# Designing a minibinder for a Micromonosporaceae SseB-domain protein

The target is an SseB protein N-terminal domain-containing protein from Micromonosporaceae.

Target sequence: MSDSPLSDALAAYAGNRTDENWARFVAVFRNSIVGAVGAGPVSGGRSGAGFGVGRTTHGDGLPRILTFADPPVYARTFGQHFTVGVPGSVLLEMAAGDPDCAGILVNSATSETSVVITREAAEAALD

Starting binder, the first baseline: SNLYLELLVPMEIFEDAVEHGDLGEFMDALGEILEEGEAVVFIELTKDGLIIRFSNITKEQKEELKKEYEKLIKKVRKRQ

Modelled complex:
Amino acid sequence: MSDSPLSDALAAYAGNRTDENWARFVAVFRNSIVGAVGAGPVSGGRSGAGFGVGRTTHGDGLPRILTFADPPVYARTFGQHFTVGVPGSVLLEMAAGDPDCAGILVNSATSETSVVITREAAEAALD
Amino acid sequence: SNLYLELLVPMEIFEDAVEHGDLGEFMDALGEILEEGEAVVFIELTKDGLIIRFSNITKEQKEELKKEYEKLIKKVRKRQ
């Protein structure tokens, strides 16, 4: 049973890729605390805009913010010292505001498919 | 002083470490080493593996980080 609305919205979009499900997914993302890999000081400092977040180029080589819809998944993968919760709206602002960022990669433990929020989509979601 | 270190956890090691829970233990050990001080960390997952860059670390922290890295590599390779 999932207690993550973001993971549910991601799975719904991945399973049925309509404009309605996309809009719902992005709205939920924007209003969620999203798992990310923290960068910056480790000693209890708050992670966020001032510290940056981890990225991935694994897929197509384009750099994207690495995120997870399922908080327990990212804690298991990167440990507690490097696991951070970041408001989805902040992640959208980071992607939209960074010319070297291609977007956000959103992973989920309950879906085999990850979803990409492109920089252009991030800009649109902040509008 | 103000030292720098870059570690690459090769993709095959990374995948095995994720599967067995070793990556999280490794990352937490790194966090404990860096708990004091003003170290700055950059993390990127690439096709070649997980890159972790440390700046503003002391000589002692750099040596401890290298030891944890070698411990992870050895642990995974012993399992393969």

All structures here are computer models, and every outcome is a prediction drawn from them, not a measurement.

1. What happens when the binder takes leucine 45 to isoleucine and lysine 47 to histidine? Leu45, on strand 2, forms backbone hydrogen bonds with target Arg55, Thr56 and Thr57, while Lys47 grazes target His58. The mutant scores level with the baseline and is not kept. Ile45 retains those bonds and reaches target His58 and Leu66, but binder Leu50 loses target Phe78, perhaps offsetting the gain.

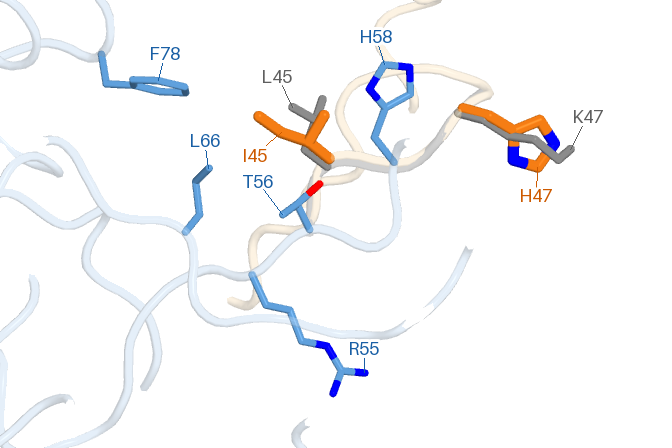
Leucine 45 to isoleucine and lysine 47 to histidine near target Arg55, Thr56, His58, Leu66 and Phe78, with old side chains gray, new ones orange and target residues blue. The close-ups each come from a single predicted structure, whose polar contacts are dashed; the description keeps to bonds found in a majority of the models.

2. How about aspartate 28 to valine with threonine 46 to asparagine? Asp28, on helix 2, hydrogen-bonds to target Gln80 and His81; Thr46 only brushes target Thr57 and His58. This scores far below the baseline. The binder cannot be placed reliably, possibly because valine's side chain cannot hydrogen-bond.

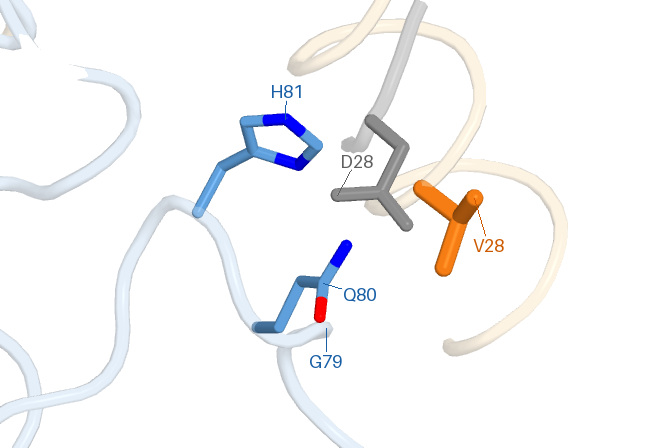
Aspartate 28 to valine, with target Gly79, Gln80 and His81.

3. What comes of methionine 27 to lysine and glutamate 44 to glutamine? Met27 rests against target Phe78 and Phe82, and Glu44 hydrogen-bonds to target Thr57. The score falls far below the baseline. No dependable complex emerges. A charge between aromatic rings is probably costly, though neutralizing Glu44 may also matter.

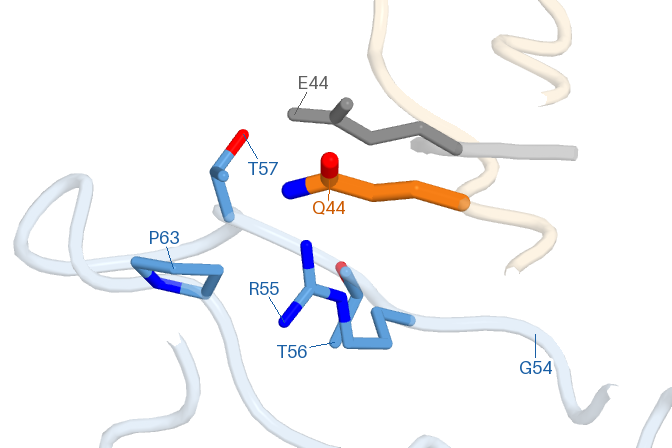
Glutamate 44 to glutamine, with target Gly54, Arg55, Thr56, Thr57 and Pro63.

4. Where do leucine 34 to valine and isoleucine 43 to arginine lead? Leu34 touches target Val42, and Ile43 sits against target Val37 and Phe82. The mutant scores far below the baseline. Its position is uncertain, plausibly because arginine brings bulk and charge into a hydrophobic patch.

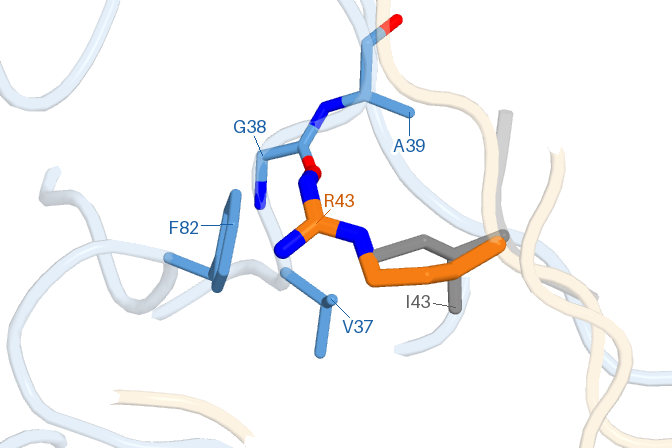
Isoleucine 43 to arginine, with target Val37, Gly38, Ala39 and Phe82.

5. What follows from methionine 11 to arginine and serine 55 to arginine? Met11, on helix 1, leans on target His58; binder Ser55 has no lasting contact. The pair scores below the baseline. Arg11 still meets that histidine and the binder's new Arg55 finds no partner, so the contacts leave the drop unexplained.

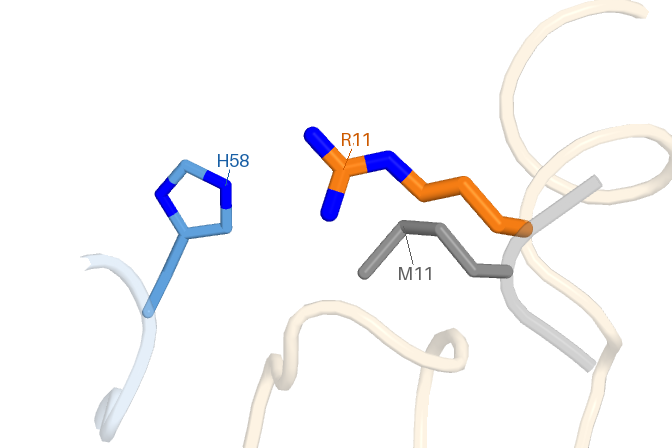
Methionine 11 to arginine, with target His58.

6. How do methionine 27 to phenylalanine and leucine 34 to isoleucine fare? Met27 contacts target Phe78 and Phe82, and Leu34 target Val42. The score is essentially unchanged, so the baseline stays. Both replacements keep those partners, suggesting that these sites accept some other large hydrophobic residues.

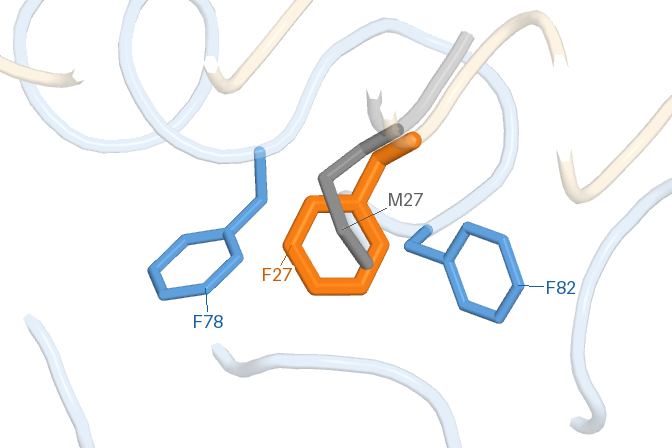
Methionine 27 to phenylalanine, with target Phe78 and Phe82.

7. What about leucine 23 to tyrosine with glutamate 32 to arginine? On helix 2, Leu23 lies against target Thr77 and Glu32 skims target His81. This mutant lands far below the baseline. The model finds no convincing arrangement; either the rigid ring or the reversed charge could be responsible.

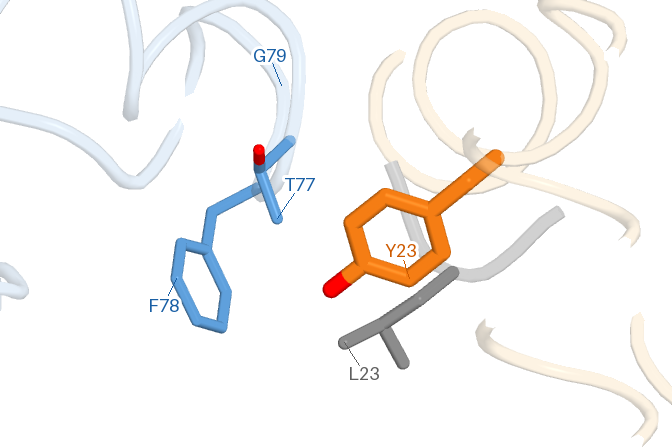
Leucine 23 to tyrosine, with target Thr77, Phe78 and Gly79.

8. What is the effect of glutamate 35 to threonine and leucine 45 to tyrosine? Glu35 has no regular partner, while Leu45 rests on target Thr56. The result scores below the baseline. Thr35 reaches target Gly44 and Tyr45 adds target His58, but binder Leu23 loses target Thr77. Fitting the larger ring may shift the binder.

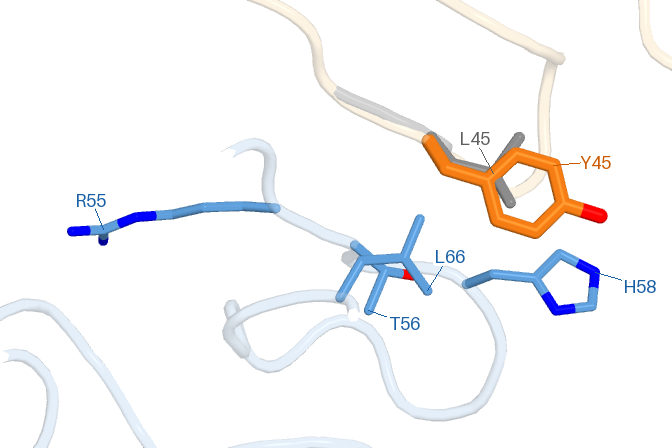
Leucine 45 to tyrosine, with target Arg55, Thr56, His58 and Leu66.

9. How does the binder respond to leucine 23 to phenylalanine and aspartate 28 to glutamate? Leu23 touches target Thr77, and Asp28 engages target Gly79, Gln80 and His81. It scores below the baseline. Its placement is doubtful, perhaps because both longer side chains crowd this stretch of the target.

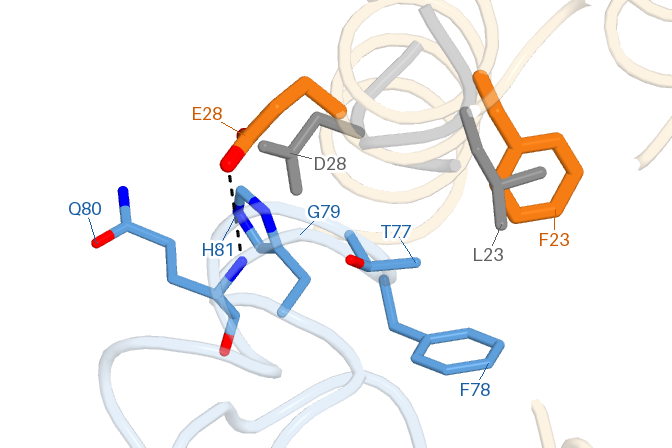
Aspartate 28 to glutamate and leucine 23 to phenylalanine, with target Thr77 through His81.

10. What results from methionine 11 to isoleucine and valine 40 to lysine? Met11 meets target His58, and Val40, on strand 2, meets target Gly40. The mutant roughly ties the baseline and is set aside. Both contacts fade, as does binder Val41's backbone bond to target Gly40, so these may contribute little here.

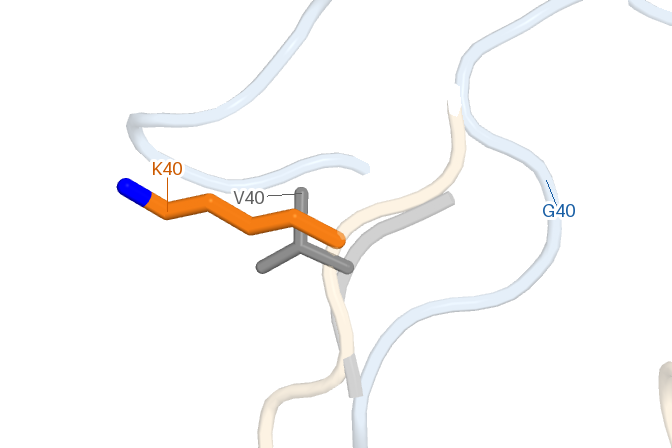
Valine 40 to lysine, with target Gly40.

11. And methionine 27 to isoleucine with leucine 34 to glutamine? The original residues cover target Phe78, Phe82 and Val42. Together the mutations score far below the baseline. No trustworthy complex forms in the model. Branched isoleucine may fit the rings poorly, or polar glutamine may be a poor partner for the valine.

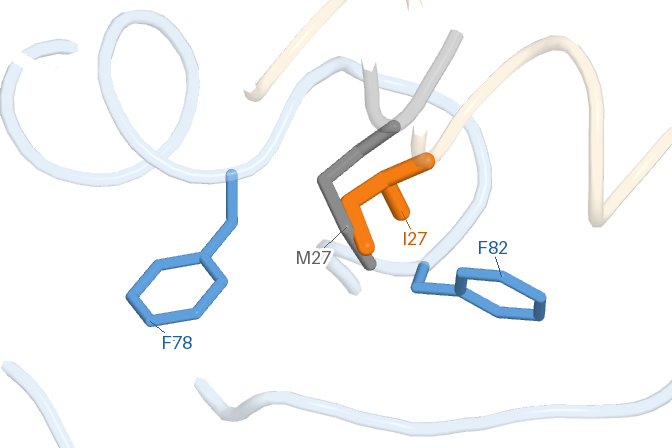
Methionine 27 to isoleucine, with target Phe78 and Phe82.

12. What do methionine 11 to glutamine and glutamate 32 to leucine do? Met11 contacts target His58, while Glu32 hardly reaches target His81. The score stays about even, and neither mutation is adopted. Gln11 hydrogen-bonds to the first histidine and Leu32 settles against the second, apparently without net benefit.

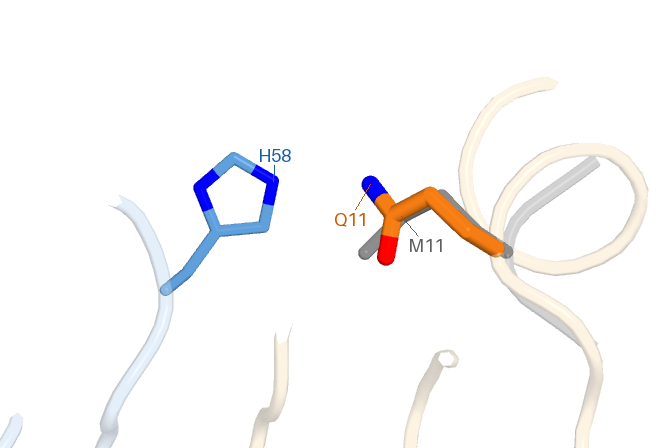
Methionine 11 to glutamine, with target His58.

13. How do leucine 23 to valine and aspartate 28 to leucine turn out? Leu23 adjoins target Thr77, and Asp28 bonds to target Gln80 and His81. They score far below the baseline. The docking is again unreliable, consistent with a need for hydrogen bonding at binder position 28, although the shorter Val23 may contribute.

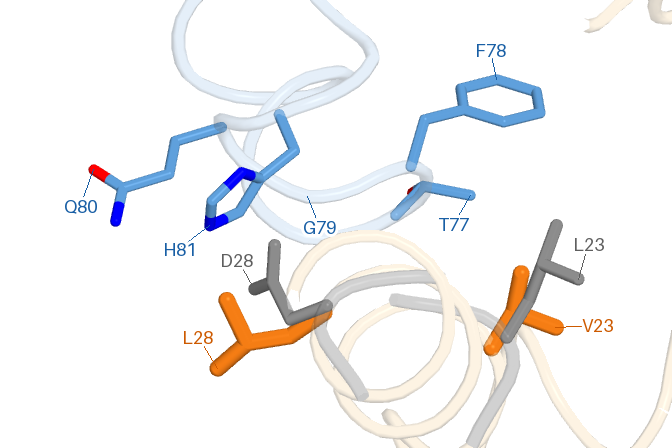
Aspartate 28 to leucine and leucine 23 to valine, with target Thr77 through His81.

14. What happens with leucine 23 to methionine and valine 40 to histidine? Leu23 sits on target Thr77, and Val40 on target Gly40. The mutant scores above the baseline and replaces it. Met23 keeps its partner, and His40 extends to target Pro41. Binder Phe14 also gains target Thr77, and binder Gly24 bonds to the backbone of target Arg76. Flexible methionine may let the helix settle closer, but neither mutation is tested alone.

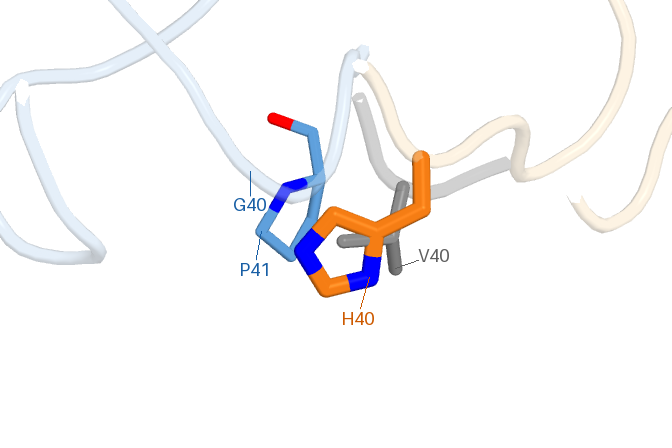
Valine 40 to histidine, with target Gly40 and Pro41.

15. What comes of aspartate 28 to alanine and glutamate 32 to valine? Asp28 hydrogen-bonds to target Gln80 and His81, and Glu32 brushes that histidine. This scores below the new baseline. Both replacements only graze target His81, and binder Val18 and Met23 leave target Thr77. The missing hydrogen bonds probably help seat helix 2.

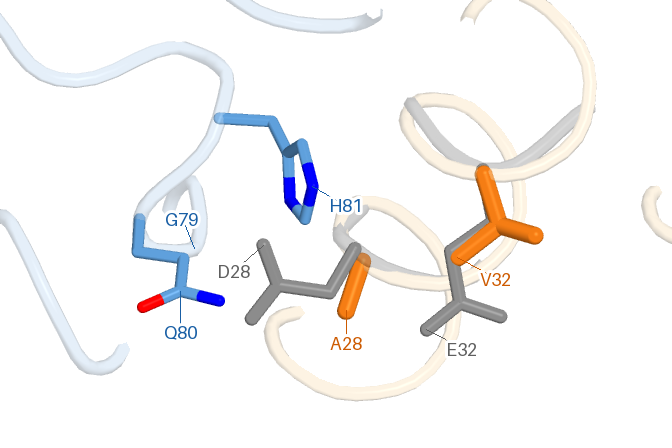
Aspartate 28 to alanine and glutamate 32 to valine, with target Gly79, Gln80 and His81.

16. How about aspartate 28 to glutamate with glutamate 35 to glutamine? Asp28 holds target Gln80 and His81, while Glu35 now lies against target Gly44 and Gly45. The score comes in below the baseline. Glu28 still bonds to both partners, but Gln35 moves to target His81 and binder Met23 loses target Thr77. The longer acid may displace the helix.

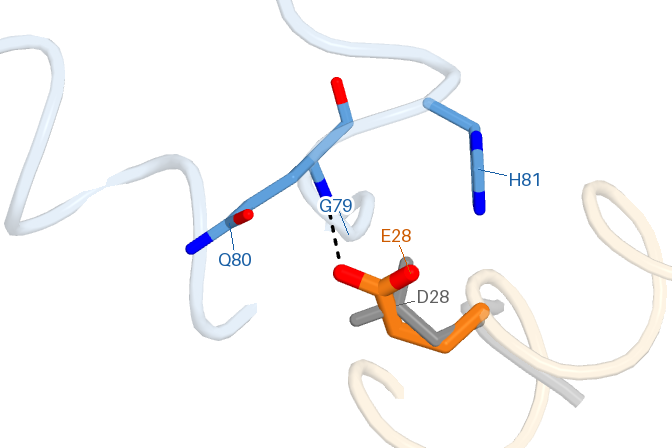
Aspartate 28 to glutamate, with target Gly79, Gln80 and His81.

17. Where do methionine 23 to leucine and glutamate 44 to alanine lead? Met23 touches target Thr77; Glu44 lies along target Arg55 and hydrogen-bonds to target Thr57. The mutant scores far below the baseline. Leu23 keeps its partner, but the contacts gained by binder Phe14 and Gly24 disappear. Ala44 loses the hydrogen bond, and binder Leu45 stops leaning on target Thr56. Both helix and strand probably loosen.

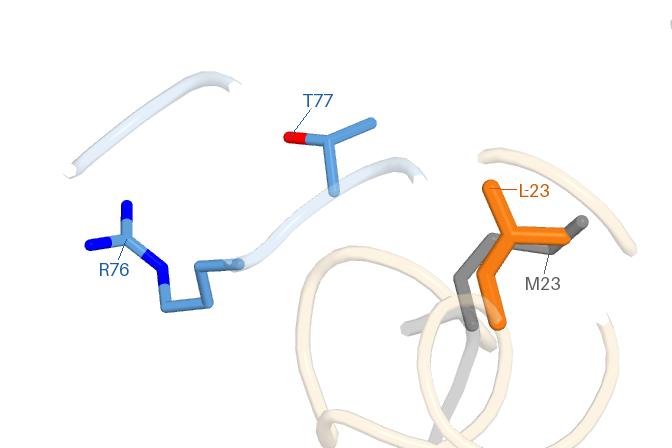
Methionine 23 to leucine, with target Arg76 and Thr77.

18. What follows from glutamate 38 to asparagine and phenylalanine 42 to aspartate? Glu38, in a loop, skims target Val42, and Phe42, on strand 2, has no consistent contact. The pair scores above the baseline and is carried forward. Asn38 and Asp42 only brush target Val42 and Ala39, respectively, while binder Leu45 gains target Leu66. Attraction between Asp42 and target Arg55 is conceivable, but the contacts give no clear explanation.

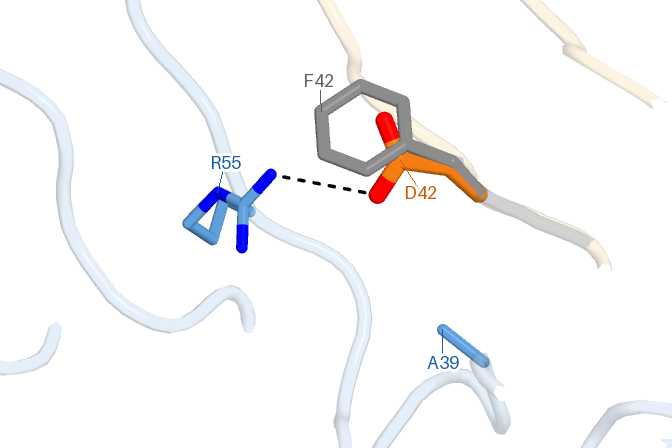
Phenylalanine 42 to aspartate, with target Ala39 and Arg55.

19. What do histidine 20 to glutamate and glycine 31 to tyrosine do? His20, on helix 1, grazes target Arg76; Gly31, on helix 2, scarcely reaches target Gly45, His81 and Phe82. The mutant scores above the baseline and takes its place. Glu20 stays peripheral, while Tyr31 nestles against target Val42, His81 and Phe82, and binder Asp28 releases His81. The ring probably fills space that glycine left empty, though Glu20's charge may also help.

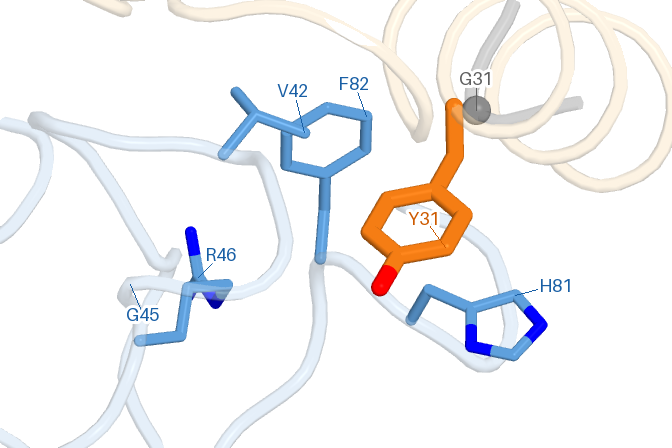
Glycine 31 to tyrosine, with target Val42, Gly45, Arg46, His81 and Phe82.

The best design combines the mutations of mutants 14, 18 and 19 and scores far above the start, with a confidently predicted interface.

Final sequence: SNLYLELLVPMEIFEDAVEEGDMGEFMDALYEILEEGNAHVDIELTKDGLIIRFSNITKEQKEELKKEYEKLIKKVRKRQ

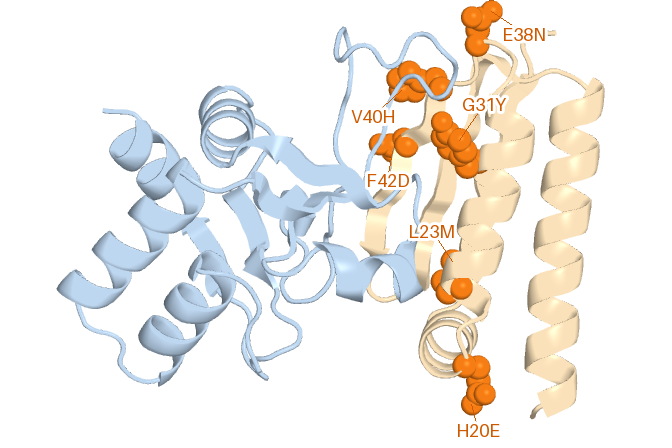
The final complex, with the target pale blue, the binder pale orange and side chains that differ from the start as orange spheres.

What does this target want from a binder? Mutations came in pairs, so single-residue preferences are inferences. The predictions favor a strand whose backbone pairs with target Gly40 and Arg55 through His58, carrying hydrophobic Val41, Ile43 and Leu45 and a Glu44 that bonds to target Thr57.

On the binder's helix 2, they favor methionine at 23 against target Thr77, methionine or phenylalanine at 27 against target Phe78 and Phe82, and a short aspartate at 28 for the backbone of target Gln80. Tyrosine at 31 and leucine or isoleucine at 34 suit target Val42. Binder His40, Asn38, Asp42 and Glu20 accompany gains, with less certain roles.

The predictions argue against positive charges at binder positions 27 and 43, rings at 23 and 45, a polar residue at 34, and replacing Asp28 or Glu44.